# Minibinder variants against an Algoriphagus DUF1871 protein

Target, a DUF1871 domain-containing protein from Algoriphagus (possibly one domain of it): MDINHKINEVLKKWNPIGVKGVDLEIEYVRYVDEIIDCVRNKNNLLNLIEDIEANRIGFFYTSSEDRKLVVDQVLSILKEDQ

Starting minibinder, 69 residues: NLSLEELVKIGKELLKKIRKLYDANPEKSGISFASIRKHERVVSEMKDKEEAKKFVKRLAKLLKALENQ

Folding the sequences together gives this model.
Amino acid sequence: MDINHKINEVLKKWNPIGVKGVDLEIEYVRYVDEIIDCVRNKNNLLNLIEDIEANRIGFFYTSSEDRKLVVDQVLSILKEDQ
Amino acid sequence: NLSLEELVKIGKELLKKIRKLYDANPEKSGISFASIRKHERVVSEMKDKEEAKKFVKRLAKLLKALENQ
Repeated sequence: MDINHKINEVLKKWNPIGVKGVDLEIEYVRYVDEIIDCVRNKNNLLNLIEDIEANRIGFFYTSSEDRKLVVDQVLSILKEDQ
Repeated sequence: NLSLEELVKIGKELLKKIRKLYDANPEKSGISFASIRKHERVVSEMKDKEEAKKFVKRLAKLLKALENQ
């Protein structure tokens, strides 16, 4: 299972707008490359996750603890891939 | 000073404008159609005035960002 797929699975579990069915596989894919680049460029991933929910989705539907969990899971995936 | 009902009406009006900008250029907007649909469901079900204020404020910010593209 490649890195992009693993990251997308984290975003699908997070699922801030509650997408269902086959659309869930593709809804958050648009953020995957940016998330990977953010970590590899050593930029603040929590800020990016917050920006995605607040400014691209448009509202914080999830808690800050949920966003921190997304960050921890992404960092774990990318550390394992090294 | 606005009632919950007035805030919901404003939220729906903002979403109509956001939807129009999205329809004009879906790829440029930076938001997904599913996000717009979620917002539309949420605004119609809003029961708490303080949450409605936050929601309207965020929608206005989103609309402003889309208009400035």

The target site combines the stretch from Ala54 to Tyr61, where a helix runs into a loop, with Ile17, Val19, Glu27, Arg30 and Tyr31. Binder helix 2 lies against target Ile17, Ile57, Gly58 and Tyr61, helix 3 meets target Asn55 and Phe59, and a binder loop reaches target Glu27.

Every structure and binding outcome here is computed rather than measured. Each step mutates the reference, the best design so far, and is compared with it.

## Step 1: F55L

Binder Phe55, in helix 3, rests against target Phe59. Replacing it with leucine is predicted to be severely damaging. The variant cannot be placed reliably on the target, perhaps because a shorter, branched side chain fits Phe59 poorly.

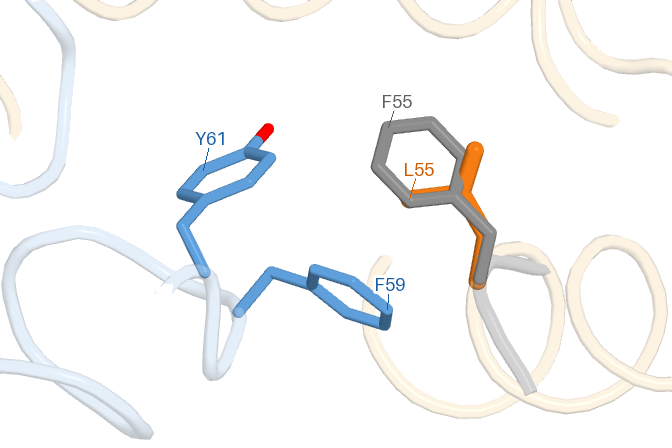
F55L overlaid on the reference pose, with the old side chain gray, the new one orange, and target Phe59 and Tyr61 blue. These views use one predicted model apiece and draw its polar contacts as dashes; the text follows the consensus of the predictions, so the two can differ.

## Step 2: L62K

Binder Leu62, further along helix 3, only grazes target Asn55 and Gly58. Lysine is predicted to be tolerated. It hydrogen-bonds to the backbone of target Asn55 without a net benefit, so the reference stands.

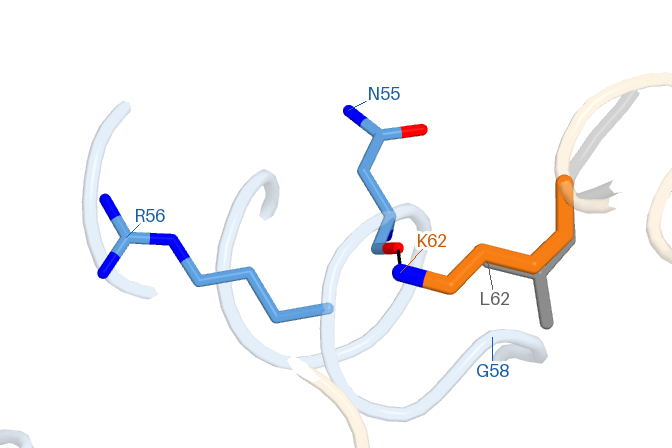
L62K beside target Asn55, Arg56 and Gly58.

## Step 3: F55Y

This mutation adds a hydroxyl to binder Phe55, the ring that meets target Phe59. The predicted effect is very damaging. No dependable binding arrangement emerges, which suggests that the position cannot accommodate the added polarity or length.

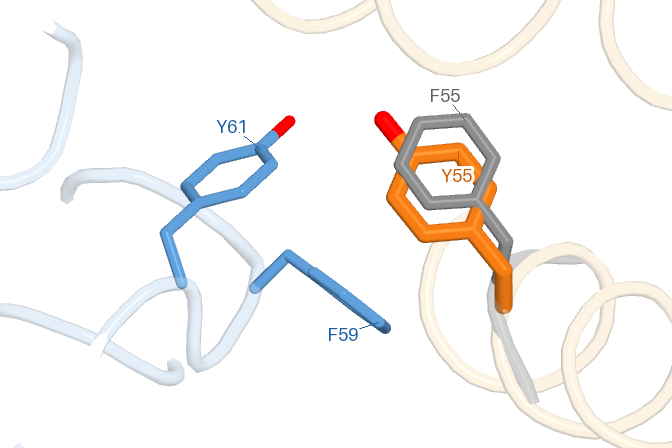
F55Y overlaid on the reference pose, with target Phe59 and Tyr61.

## Step 4: E51I

Binder Glu51, in helix 3, lies at the edge of target Phe59. Isoleucine is predicted to be advantageous, and E51I joins the reference. The contact stays marginal and does not explain the gain, though removing a charge beside a hydrophobic patch may help.

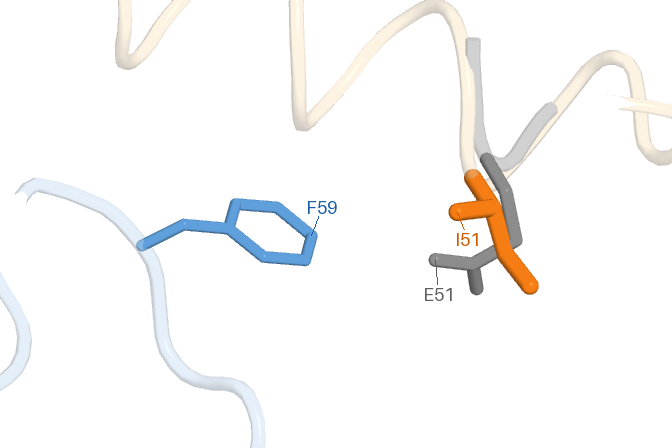
E51I beside target Phe59.

## Step 5: F55Q

Glutamine replaces binder Phe55, putting an amide where a ring meets target Phe59. This is predicted to be highly damaging, and the binder's placement becomes uncertain. A polar group is probably a poor cover for the target's aromatic surface.

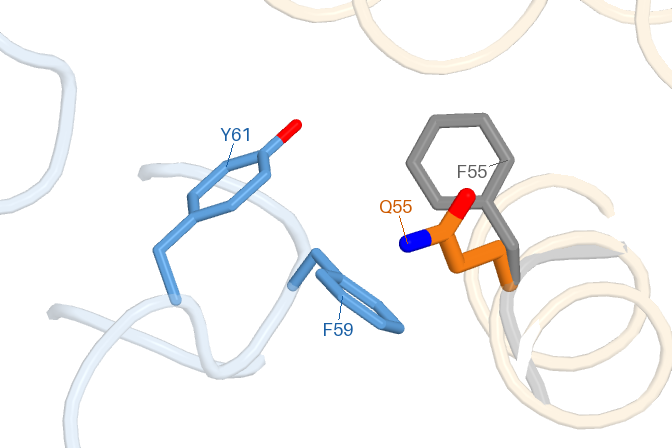
F55Q overlaid on the reference pose, with target Phe59 and Tyr61.

## Step 6: K38F and K54M

Binder Lys38, in helix 2, lies against target Ile17 and Tyr61, while binder Lys54, in helix 3, skims target Phe59. Together the mutations are predicted to be severely damaging. There is no reliable complex to inspect. A rigid ring may fit badly in place of flexible Lys38, but neither mutation is tested alone.

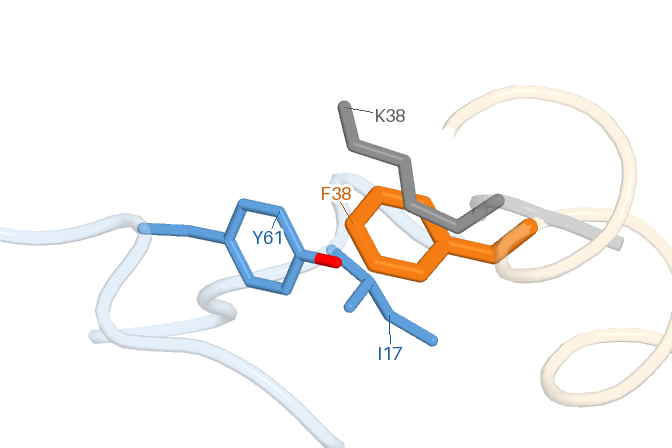
K38F with target Ile17 and Tyr61.

## Step 7: L62V

In the current reference, binder Leu62 just brushes target Asn55. The prediction for valine is neutral, and it is not kept. Valine settles against target Gly58 and binder Arg58 gains contact with target Ala54, apparently to little effect.

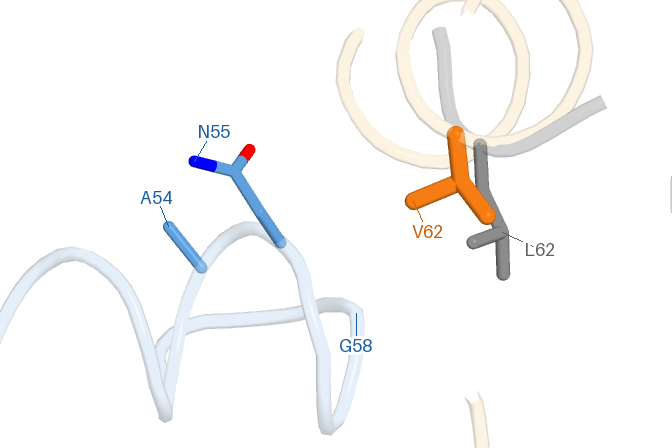
L62V with target Ala54, Asn55 and Gly58.

## Step 8: I31T and S35A

Ile31, in the binder loop, lightly contacts target Arg56 and Ile57. Binder Ser35, in helix 2, grazes target Ile17, Glu27 and Ile57. The paired mutation is predicted to be strongly advantageous and becomes the reference.

Binder Thr31 hydrogen-bonds through its backbone to target Arg30 and also bonds to the backbone of target Arg56, while binder Ala35 sits against target Ile57. Threonine plausibly anchors the loop and alanine suits its nonpolar neighbor, but this step cannot divide the credit.

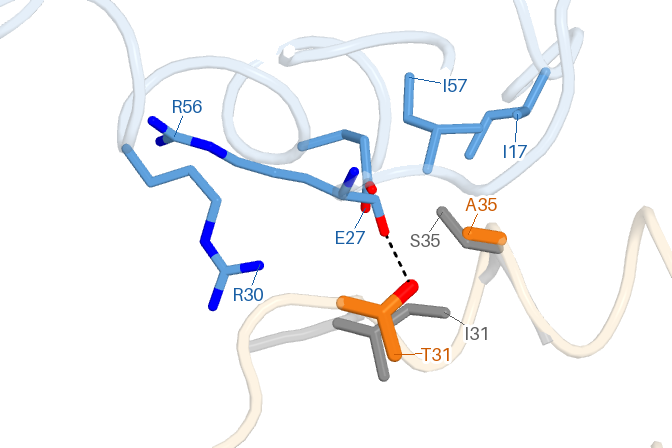
I31T and S35A with target Ile17, Glu27, Arg30, Arg56 and Ile57.

## Step 9: L62E

Binder Leu62 now loosely borders the target from Asn55 to Gly58. Glutamate here is predicted to be very damaging, and no convincing complex forms. Since lysine and valine are tolerated in earlier references, negative charge near the target's backbone carbonyls is a possible cause.

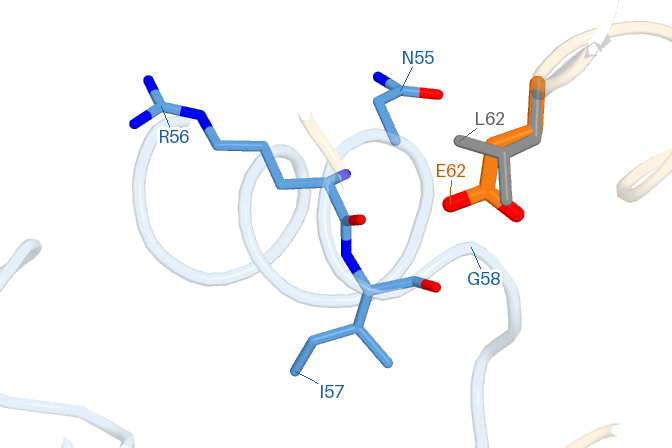
L62E overlaid on the reference pose, with target Asn55, Arg56, Ile57 and Gly58.

## Step 10: A35L and R58L

Binder Ala35 contacts target Ile57. Binder Arg58, in helix 3, hydrogen-bonds to target Asn55 and leans on target Phe59. Changing both to leucine is predicted to be severely damaging, leaving the binding geometry unresolved. Crowding at position 35, loss of the arginine's interactions, or both could be responsible.

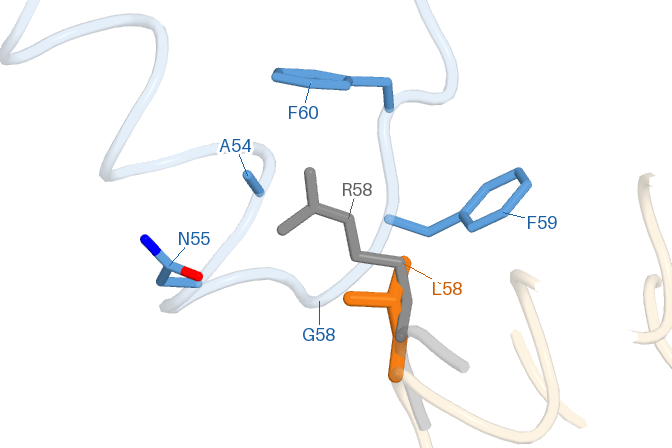
R58L with target Ala54, Asn55, Gly58, Phe59 and Phe60.

## Step 11: R58E

This mutation reverses the charge of binder Arg58, the partner of target Asn55 and Phe59. It is predicted to be damaging. Glutamate keeps the Phe59 contact but loses the Asn55 hydrogen bond. Binder Ala35, Lys54 and Phe55 gain contacts with target Ile17, Phe59 and Tyr61, respectively, yet these seem not to offset the lost bond or reversed charge.

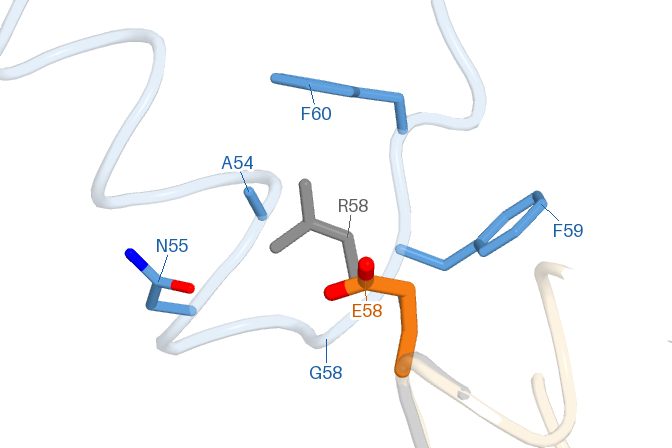
R58E with target Ala54, Asn55, Gly58, Phe59 and Phe60.

## Step 12: K54A

Binder Lys54 makes only glancing contact with target Phe59. Trimming it to alanine is predicted to be tolerated, and the reference is unchanged. Alanine is just as peripheral, suggesting that the lysine contributes little.

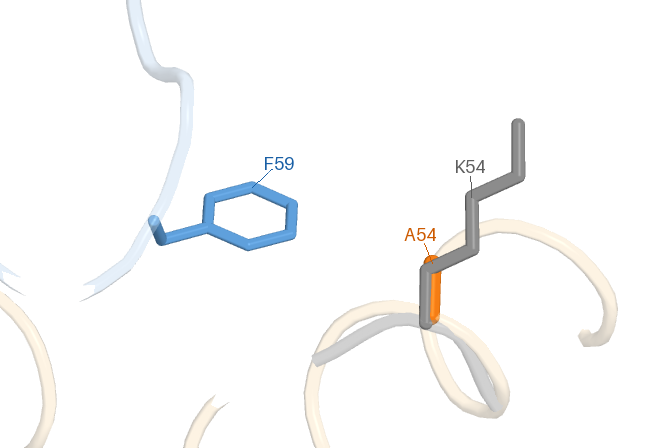
K54A beside target Phe59.

## Step 13: T31I and F55M

Binder Thr31, hydrogen-bonded to target Arg30 and Arg56, reverts to isoleucine, while binder Phe55, against target Phe59, becomes methionine. The combination is predicted to be damaging. Both loop bonds disappear, whereas the methionine contacts target Phe59 and Tyr61, and binder Lys54 closes on Phe59. The lost bonds look the likelier cause, though this step alone cannot show that.

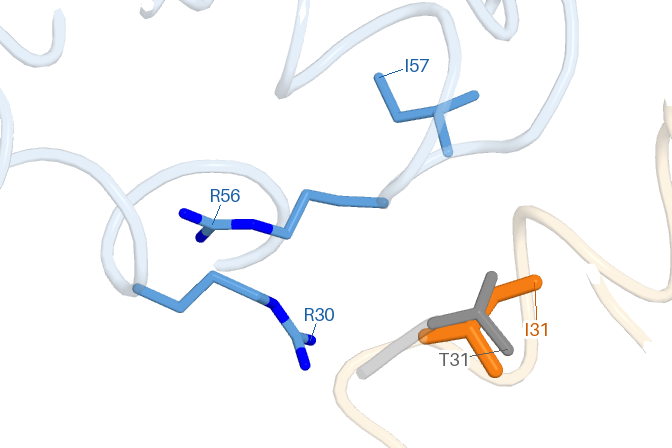
T31I with target Arg30, Arg56 and Ile57.

## Step 14: L62W

Tryptophan replaces binder Leu62, which skirts target Asn55 through Gly58. The predicted result is highly damaging. Tryptophan covers that stretch and hydrogen-bonds to the backbones of target Asn55 and Arg56, and binder Ala65 also reaches Asn55. However, binder Thr31 loses its bond to target Arg30, and binder His39 its packing against target Ile57. The bulky ring probably shifts the binder off more valuable contacts.

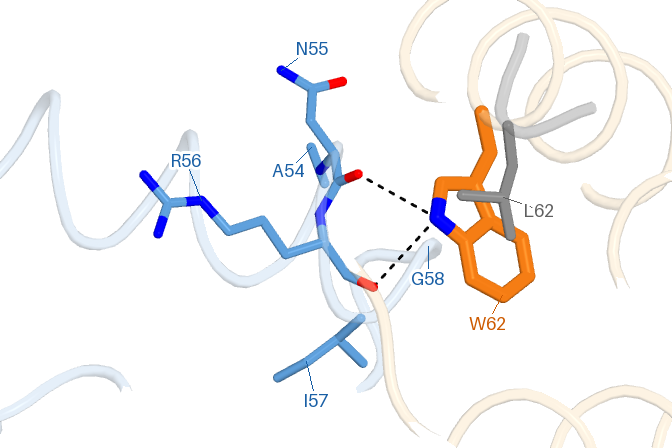
L62W with target Ala54, Asn55, Arg56, Ile57 and Gly58.

## Step 15: F55M

Binder Phe55, the partner of target Phe59, now becomes methionine with no other change. This is predicted to be tolerated, but is not carried forward. Methionine reaches target Phe59 and Tyr61, its flexible, unbranched chain perhaps fitting where leucine cannot. Comparison with step 13 points to T31I as the damaging mutation there.

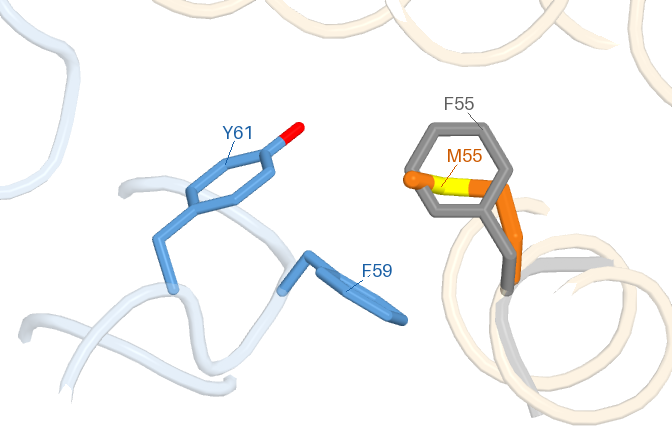
F55M with target Phe59 and Tyr61.

## Step 16: S29L and R58Q

Ser29, in the binder loop, brushes target Arg30, and binder Arg58 engages target Asn55 and Phe59. Mutating both is predicted to be very damaging. The leucine finds no consistent partner, and binder Thr31 loses its bond to target Arg30. The glutamine stays on target Phe59 but bonds to the backbone of target Ala54 instead of to Asn55. A disturbed loop and the missing arginine may both contribute.

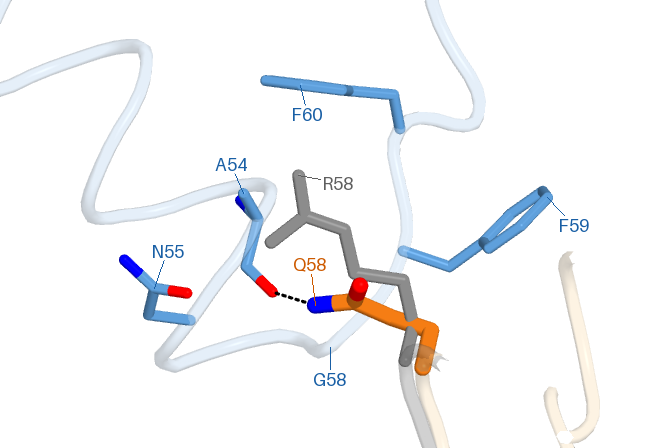
R58Q with target Ala54, Asn55, Gly58, Phe59 and Phe60.

## Step 17: G30I

Gly30, in the binder loop, has faint contact with target Arg30 and Arg56. Isoleucine is predicted to be advantageous and enters the reference. It also reaches target Tyr31 and Asn55, but all its contacts remain too light to explain the gain clearly. Replacing glycine may stiffen the loop in a useful shape.

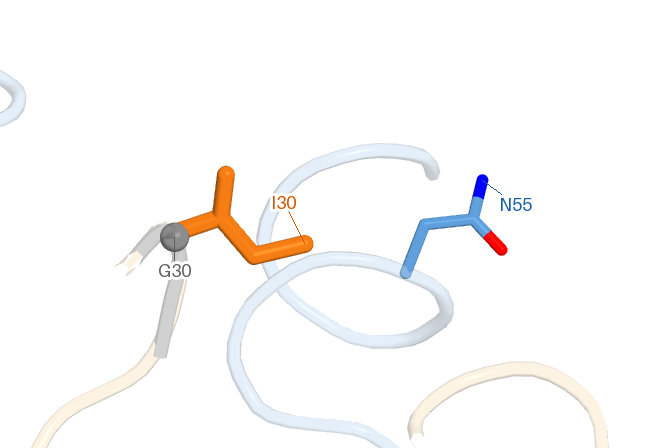
G30I beside target Asn55.

## The resulting design

The best design carries G30I, I31T, S35A and E51I. Together they are predicted to be strongly advantageous over the start, with a confidently modelled interface.

Final sequence: NLSLEELVKIGKELLKKIRKLYDANPEKSITSFAAIRKHERVVSEMKDKEIAKKFVKRLAKLLKALENQ

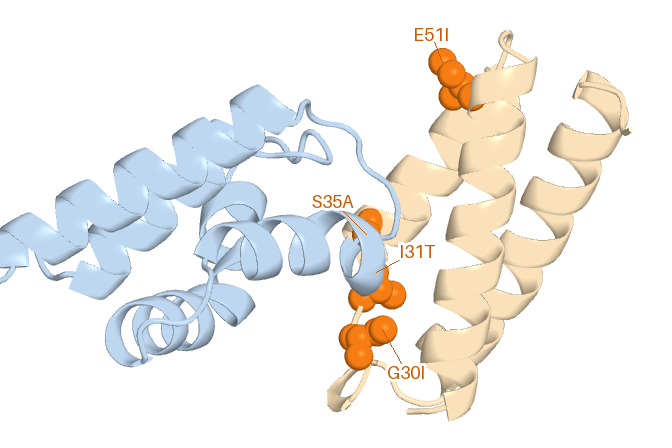
The final complex, with the target pale blue, the binder pale orange, and side chains that differ from the start as orange spheres.

## What this target wants from a binder

The predictions favor a nonpolar partner for target Phe59: phenylalanine or methionine at binder position 55, rather than leucine, tyrosine or glutamine. Nearby on the binder, they prefer isoleucine to glutamate at 51 and arginine to glutamate at 58. That arginine retains its Phe59 contact in the final model, though not its bond to target Asn55.

In the binder loop, they favor Ile30 and a small hydrogen-bonding residue, threonine, at 31. Binder Ser29 and Thr31 bond through their backbones to target Arg30, Thr31 also to the backbone of target Arg56, and binder Ser32 to target Glu27.

On binder helix 2, the favored design sets a small Ala35 against target Ile57 and gathers binder Lys38, His39 and Val42 around target Tyr61. His39 also hydrogen-bonds to that tyrosine and to the backbone of target Ile57. None of these positions is varied alone, so their requirements are less certain.

Binder position 54 accepts alanine, and 62 accepts lysine or valine. At 62, the predictions favor avoiding negative charge, and also bulk that adds local contacts at the expense of those made by the loop and helix 2.